User: The target is a GNAT family acetyltransferase from Cyanophyceae, or possibly one domain of it: MAEQGIPLPVGYRWRIGSAWDRPWVRRGLQATLQESFPEQSNWDHLEETLDRLFDPPRTPCWWILKEETAEPVGCVWAGISTDQATHRRVAYIFLLWVDPAHRRQGLGRALMQQVERWGSQQQLAAITLQVYHHNQAALHFYQQAHFAVQGYWLYKPLSPAPIDAHVEEHEYKGHEVL

The starting minibinder is: MTKEEIRKEYKKLLSNEENLKKFQKFLKKKGYVLSSFPDLTAFIEKKGMTSEEFDKFMEKEFAAFLKEEEKK

Co-folded model of the target and the binder:
Amino acid sequence: MAEQGIPLPVGYRWRIGSAWDRPWVRRGLQATLQESFPEQSNWDHLEETLDRLFDPPRTPCWWILKEETAEPVGCVWAGISTDQATHRRVAYIFLLWVDPAHRRQGLGRALMQQVERWGSQQQLAAITLQVYHHNQAALHFYQQAHFAVQGYWLYKPLSPAPIDAHVEEHEYKGHEVL
Amino acid sequence: MTKEEIRKEYKKLLSNEENLKKFQKFLKKKGYVLSSFPDLTAFIEKKGMTSEEFDKFMEKEFAAFLKEEEKK
Repeated sequence: MAEQGIPLPVGYRWRIGSAWDRPWVRRGLQATLQESFPEQSNWDHLEETLDRLFDPPRTPCWWILKEETAEPVGCVWAGISTDQATHRRVAYIFLLWVDPAHRRQGLGRALMQQVERWGSQQQLAAITLQVYHHNQAALHFYQQAHFAVQGYWLYKPLSPAPIDAHVEEHEYKGHEVL
Repeated sequence: MTKEEIRKEYKKLLSNEENLKKFQKFLKKKGYVLSSFPDLTAFIEKKGMTSEEFDKFMEKEFAAFLKEEEKK
């Protein structure tokens, strides 16, 4: 029986993700990070990230598809961690991605609501995530979704390169390792 | 092969496009067109599988693929 999930706009439908979706989760992850780091071209380290972290159904993911083509246009991938400060079980969002061509139609909100529903079913205390400081569009989205700043992750480069080579590659960590 | 061993070999497959195409060709010979996201979705929905049932199906087929590759 097909389960009715969080409502979607006409022309879209849900699909629950599987372990074999990993290549497309990787593509969503790379696309999301690429927007924040447009100069970066090497993303091979994402395979290691997925090796460590991607394990549905334990770390579930959900897809929004375009109805007619079944093409994936949105994804949320989450897991359960423990908040160090409170020792409570919380959801952590590893990826929230919407295809740029399909934005501003409520898909990001629907993906968030799916995590909220899952988190409630798992009796989790909160939903947590990390977002890069310069990603103002994502920060605005999460503020509208009622996220509050819990704290700061600070970054201090140790080996500054010469000016012409001062671009550093960044690795997506998922941040469950706390 | 154990489930963990199959998953380890699967991860190596996913990072090697050439080998992934070989596995997709193996599946196609058995009548399964599973090379794109829409193909995977159509298969899952037509068979009425849960994600876990689909993962088990793919693990079984991948184990069979590995056996066939060993004969070469």

Where do they meet?

Advisor: The target offers a helical patch around W20, R22, P23 and W24, strands bearing R13, R15, W63 and L65, and nearby acids D51 and D55. Every structure and binding effect here is a computed prediction, not a measurement. Each round modifies the reference, the best design so far, which stays unless beaten.

User: Round 1 makes Y10W, K11M, F23M and E45S. Binder Y10 and F23 rest against target W20, K11 hydrogen-bonds to target D51's backbone, and E45 pairs with target R13. Would this outcompete the reference?

Advisor: No, it is predicted to lose heavily. No reliable complex emerges, so the cause could be disturbed packing around W20, lost polar contacts or both.

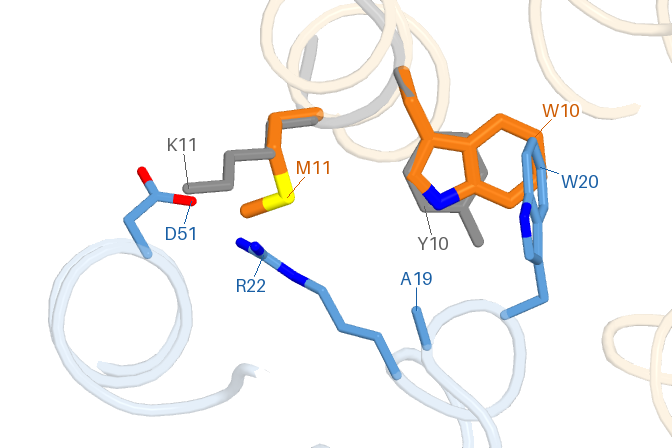
K11M and Y10W overlaid on the earlier pose near target W20 and D51, with old side chains gray, new ones orange and target residues blue. Throughout, dashed lines are the polar contacts of just the one model drawn; the text follows the consensus of the predictions, so the two can differ.

User: Round 2 tries E45D and D55L. Binder E45 bridges to target R13, and binder D55 hydrogen-bonds to target S18 and A19. Upgrade or downgrade?

Advisor: A large predicted downgrade, with no dependable pose. Aspartate keeps the charge, whereas leucine's side chain cannot hydrogen-bond, making D55L the likelier culprit.

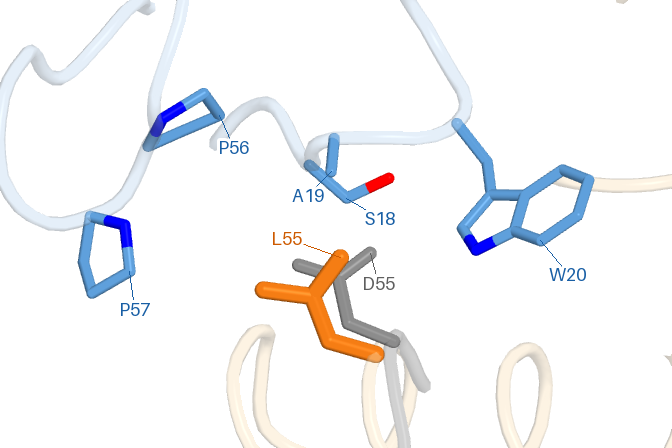
D55L overlaid on the earlier pose beside target S18, A19 and W20.

User: Round 3 combines S15A, P38A, E45D and E59R. Binder S15 grazes target E47, P38 lies against target A70 and E71, E45 pairs with target R13, and E59 brushes target W20. True or false: this favors binding.

Advisor: True, by a wide computed margin, and all four enter the reference. Binder D45 keeps the salt bridge, A38 only skims the target, and binder D55 trades its hydrogen bonds to target S18 and A19 for one to W20. Removing proline may steady the binder's third helix, but the contacts don't explain the gain.

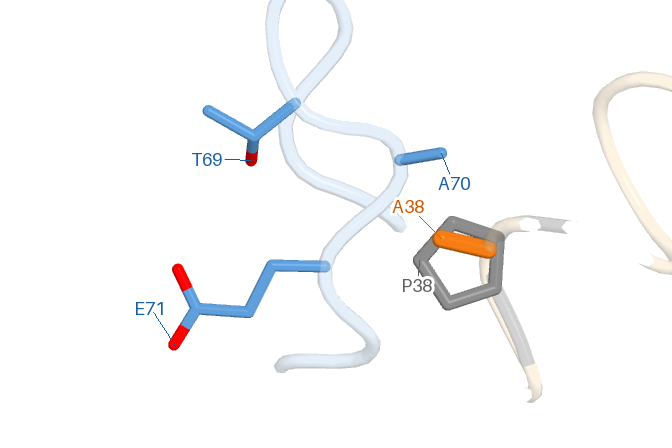
P38A beside target T69, A70 and E71.

User: Round 4 brings I6K, L14K, S36Y and F62V. Binder I6 and F62 contact target W20, L14 covers target R22 and P23, and S36 grazes target W24. Would it beat the reference?

Advisor: No, it is expected to fall far behind, and its placement is uncertain. Two lysines replace hydrophobic contacts, and one could repel target R22.

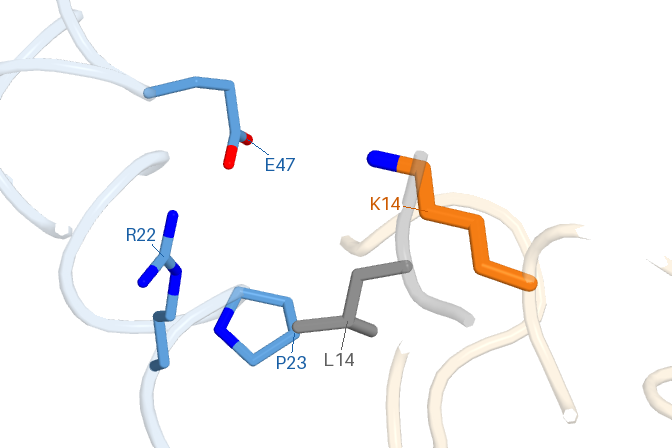
L14K near target R22, P23 and E47.

User: Round 5 has R7W and F54S. Binder R7 forms a salt bridge with target D55, and binder F54 leans on target W20. Upgrade or downgrade?

Advisor: A steep predicted downgrade, without a trustworthy complex. Giving up either the charge pair or the aromatic packing could be responsible.

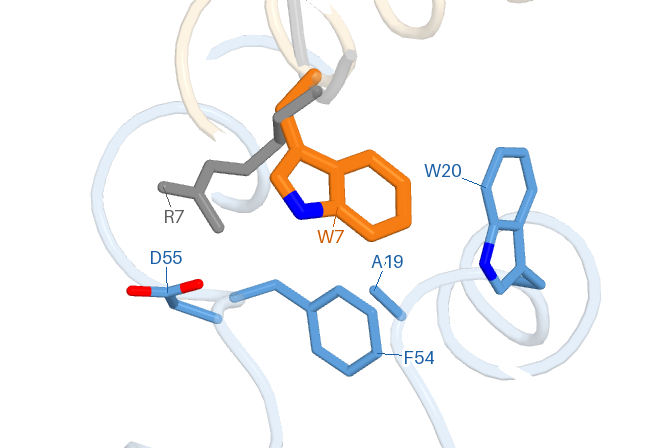
R7W near target A19, W20, F54 and D55.

User: Round 6 makes I6Q, L14A, F37Y and S51P. Binder I6 touches target W20, L14 target R22 and P23, and S51 target I16. Binder F37 nestles among target R15, W24, W63, L65 and P72. True or false: binding benefits.

Advisor: False; predicted binding suffers greatly. Binder Y37 adds hydrogen bonds to target D21 and W63, but binder T41 loses its bond to target R15. Binder Q6 and P51 lose contact and A14 keeps little, so weaker packing may outweigh the new bonds.

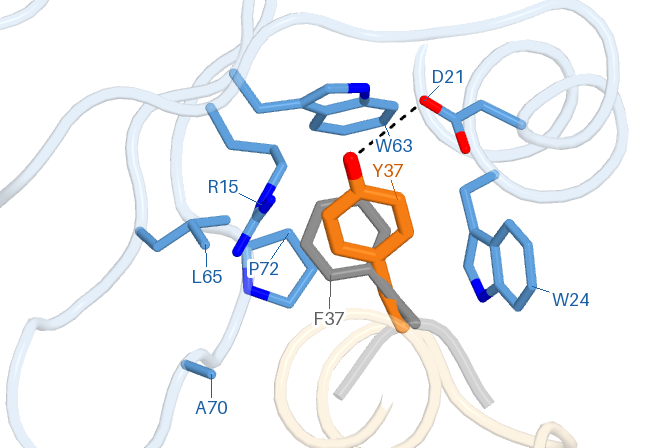
F37Y among target R15, D21, W24 and W63.

User: Round 7 tries Y10F, S51D and F54Y. Binder Y10 hydrogen-bonds to target W20's backbone, binder F54 packs against that tryptophan, and S51 meets target I16. Would it win?

Advisor: No, a heavy loss is predicted, with no settled pose. Removing one hydroxyl, adding another and placing a charge beside target I16 are all suspects.

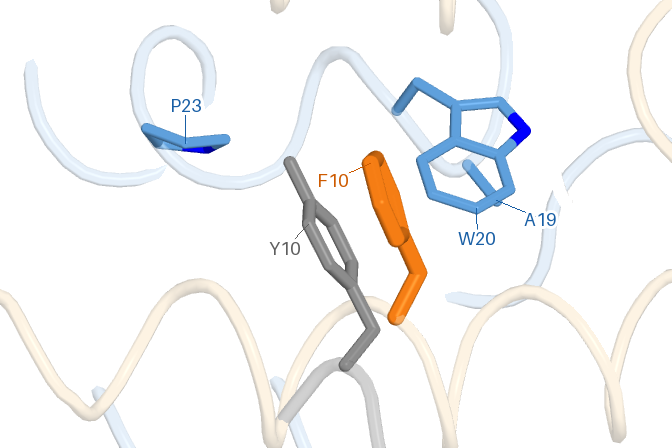
Y10F overlaid on the earlier pose near target A19, W20 and P23.

User: Round 8 pairs L14I with D45N. Binder L14 spans target R22 and P23, and D45 bridges to target R13. Upgrade or downgrade?

Advisor: A large computed downgrade. Binder I14 no longer reaches P23, and neutral N45 hardly meets R13. Despite their similar sizes, the replacements apparently lack the needed shape or charge.

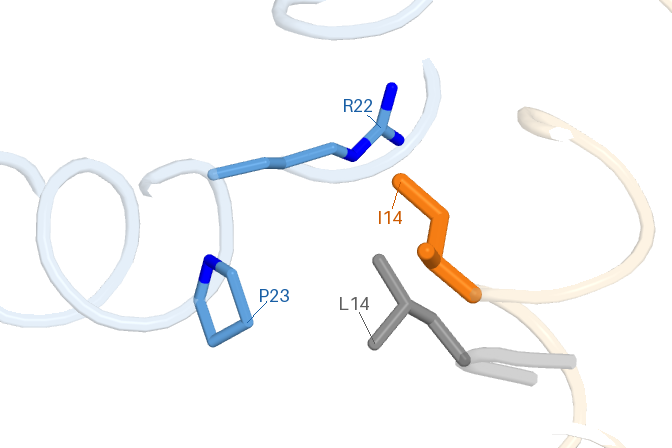
L14I beside target R22 and P23.

User: Round 9 uses F37Y and S51N. Binder F37 fills the pocket by target W24 and W63, and S51 touches target I16. True or false: this helps binding.

Advisor: False; it is predicted to hurt badly. Binder Y37 hydrogen-bonds to target R15, D21 and W63, and N51 to target I16's backbone, yet binder T41 again loses its bond to R15. The new bonds may not repay the cost of shedding water, though position 51 also changes in both tyrosine variants.

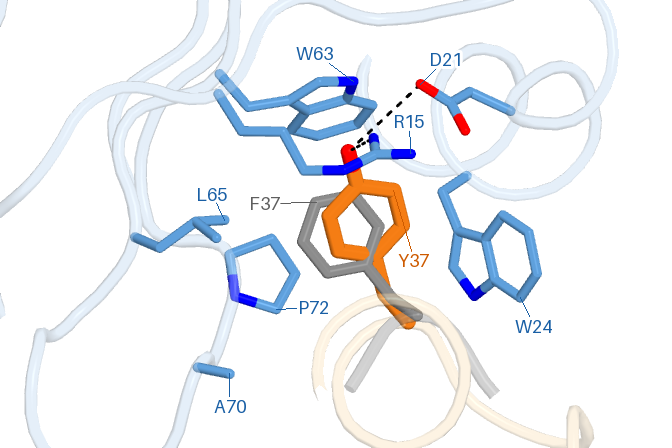
F37Y in the pocket of target R15, D21, W24 and W63.

User: Round 10 combines Y10F, D45A and F54Y. Binder Y10 and F54 flank target W20, with Y10 bonding to its backbone, and D45 pairs with target R13. Would it outcompete the reference?

Advisor: No, it is expected to trail far behind, with no convincing pose. Alanine cannot form the salt bridge, but the aromatic pair shared with round 7 could also be responsible.

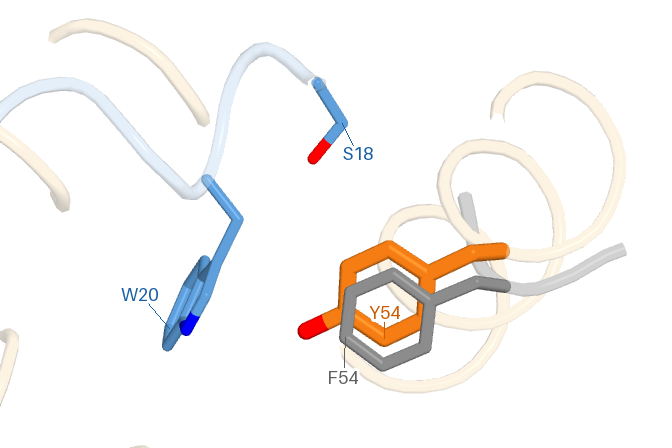
F54Y near target S18 and W20.

User: Round 11 makes I6F, F37Y, A38L and T41Y. Binder I6 contacts target W20, F37 occupies its pocket, A38 skims target T69 and A70, and T41 hydrogen-bonds to target R15. Upgrade or downgrade?

Advisor: A severe predicted downgrade, with no reliable placement. All four side chains grow, three close together, so crowding is plausible.

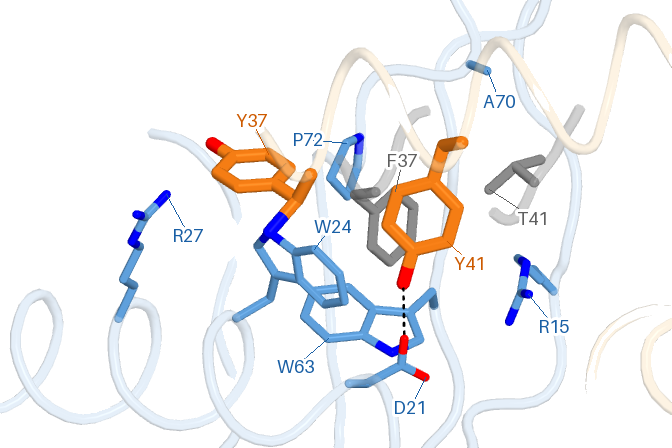
F37Y and T41Y near target R15, W24 and W63.

User: Round 12 tries I6L, L14Y, L40M and F62A. Binder I6 and F62 touch target W20, L14 target R22 and P23, and L40 target W24. True or false: this favors binding.

Advisor: False; modelled binding is plainly worse. Binder Y14 and M40 reach W20, but L6 loses it, A62 scarcely touches it, and Y14 leaves P23. The added packing apparently fails to compensate.

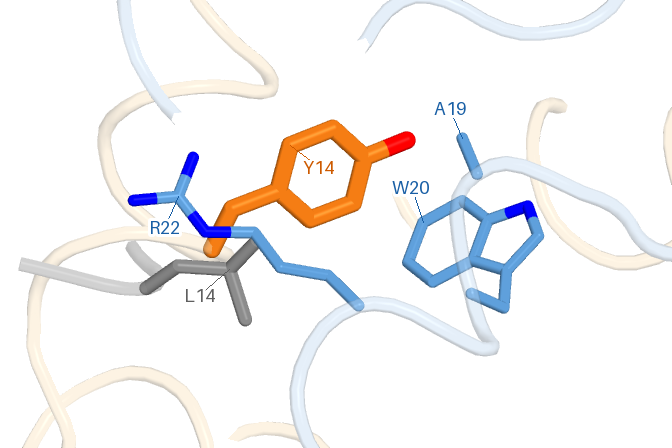
L14Y near target A19, W20 and R22, with the old binder overlaid on the new pose.

User: Round 13 brings Y10F, A38P, T50S and M58L. Binder Y10 bonds to target W20, M58 packs against it, A38 grazes target T69 and A70, and T50 has no steady partner. Would it beat the reference?

Advisor: No, it is predicted to lose by far, and no clear pose forms. Restoring proline may undo part of round 3, or branched leucine may fit W20 poorly.

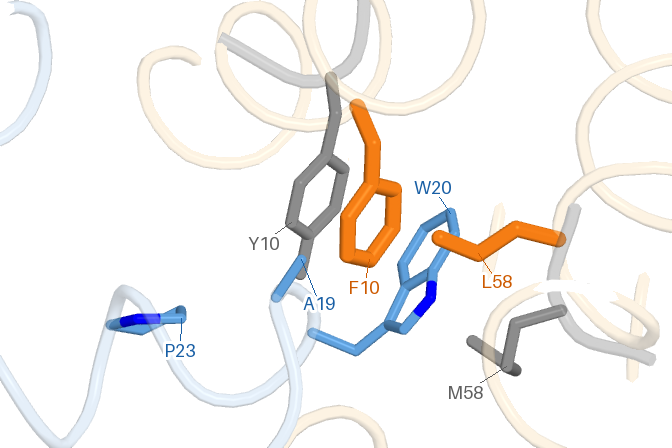
Y10F and M58L overlaid on the earlier pose around target W20.

User: Round 14 makes I6V, I44M and F62L. Binder I6 and F62 lie against target W20, while I44 makes no lasting contact. Upgrade or downgrade?

Advisor: A clear predicted upgrade, and all three join the reference. Binder V6 and L62 still meet W20, and M44 now packs against target R15. Methionine's reach may help, though its contribution isn't isolated.

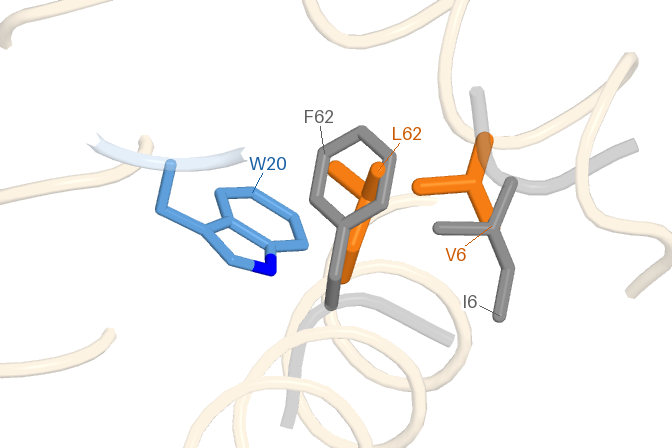
F62L and I6V beside target W20.

User: Round 15 tries K3R, S35T, S36R and M58L. Binder K3 pairs with target D55, S35 and S36 brush target W24, and M58 contacts target W20. True or false: binding improves.

Advisor: False; predicted binding drops sharply, leaving no credible pose. M58L recurs from round 13, which casts suspicion on it, but bulky binder R36 could also interfere.

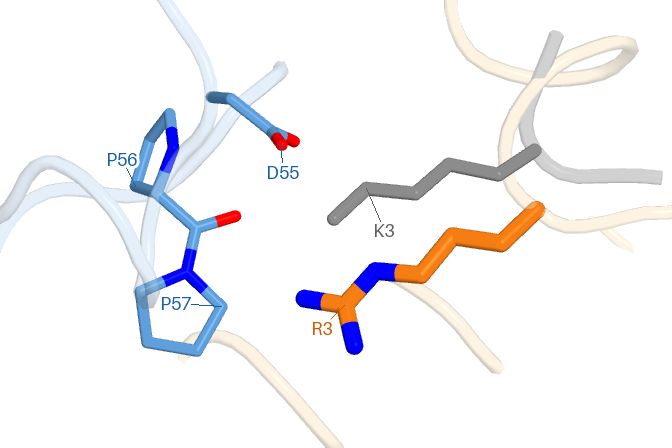
K3R overlaid on the earlier pose near target D55, P56 and P57.

User: Round 16 combines Y10F, L40A and D45E. Binder Y10 bonds to target W20 and packs against it and P23, L40 touches target W20 and W24, and D45 bridges to target R13. Would it outcompete the reference?

Advisor: Plausibly not; the predictions look evenly matched, so the reference stays. Binder F10 packs against target A19 and W20, A40 makes little contact, and E45 keeps the bridge. Y10's hydroxyl seems dispensable here, though gains and losses could cancel.

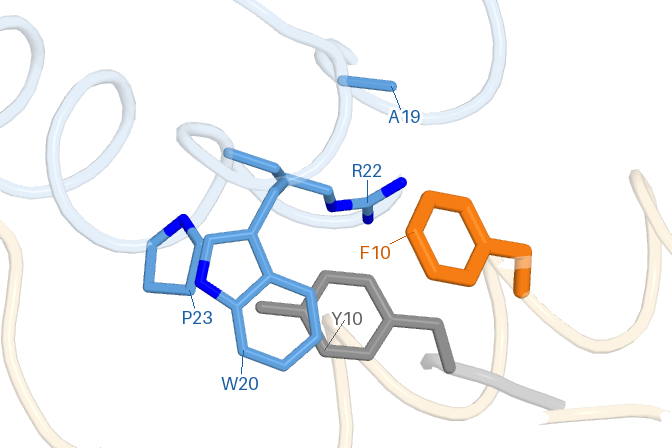
Y10F near target A19, W20, R22 and P23.

User: Round 17 makes R7I, K11R, L14M and L40E. Binder R7 and K11 engage target D51, L14 covers target R22 and P23, and L40 meets target W20 and W24. Upgrade or downgrade?

Advisor: A large expected downgrade. Binder I7 loses contact and M14 keeps only P23. Binder R11 pairs with target D51 but approaches R22, while E40 pairs with target R15 but approaches D21. Like-charge repulsion may offset both bridges.

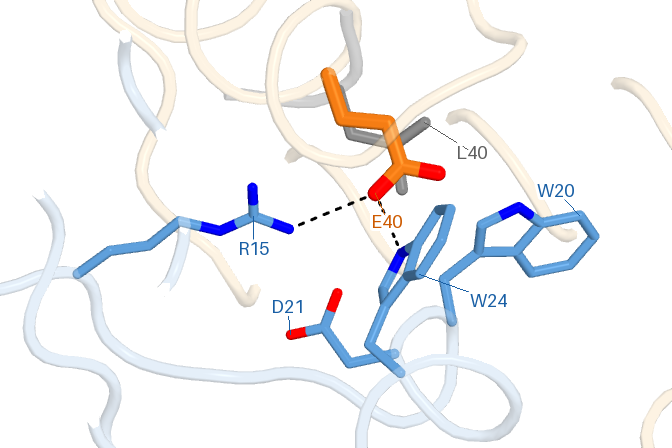
L40E among target R15, W20, D21 and W24.

User: Round 18 pairs L40A with M49L. Binder L40 packs against target W20 and W24, and M49 has no steady target contact. True or false: this favors binding.

Advisor: True, a clear predicted gain, and both are kept. Binder A40 only grazes target R15 and W20, and L49 still has no partner. Binder Y10 and L14 gain packing on target A19, and L14 on W20, although binder K3, V6 and R7 lose contacts. The smaller side chain may let the binder reseat, but L40A was also in a tied round, so M49L may matter.

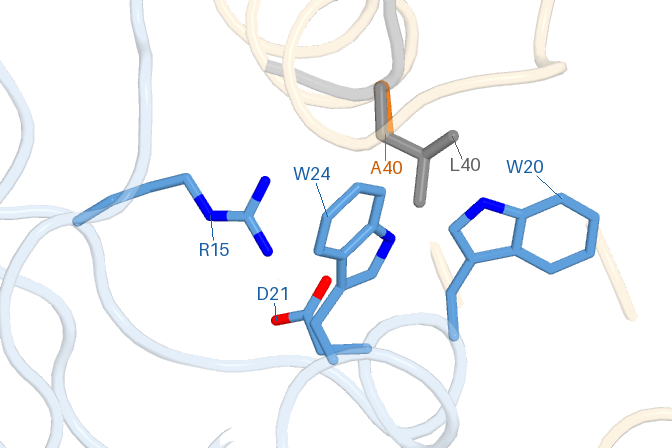
L40A near target R15, W20, D21 and W24.

User: Which design comes out best?

Advisor: The round 18 design, with a confidently modelled interface and predicted binding far better than the start: MTKEEVRKEYKKLLANEENLKKFQKFLKKKGYVLSSFADATAFMDKKGLTSEEFDKFMRKELAAFLKEEEKK

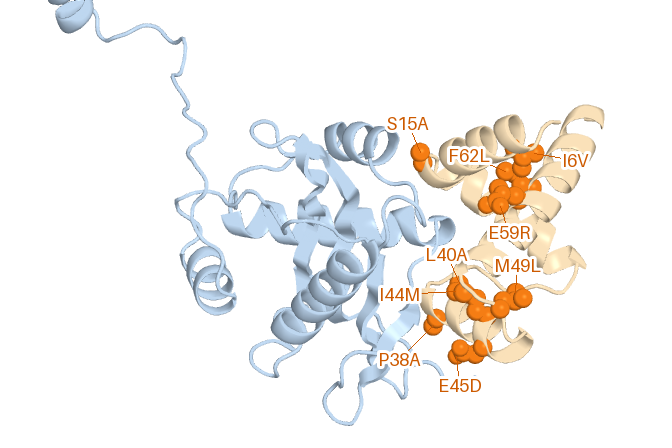
The final complex, with the target pale blue, the binder pale orange and side chains that differ from the start as orange spheres.

User: What does this target want from a binder?

Advisor: The predictions favor a hydrophobic cradle for target W20, including binder Y10, L14, F23, F54 and M58, and phenylalanine at binder 37 in the pocket by target W24 and W63. They favor binder T41 and M44 against target R15, an acid at binder 45 facing target R13, and binder S51 and D55 hydrogen-bonding along target G17 to W20. Alanine suits binder positions 38 and 40.

They disfavor variants that replace binder L14, F54 or M58, put tyrosine at 37, neutralize 45, or add charges beside like ones. Since substitutions always come in groups, these preferences remain inferences.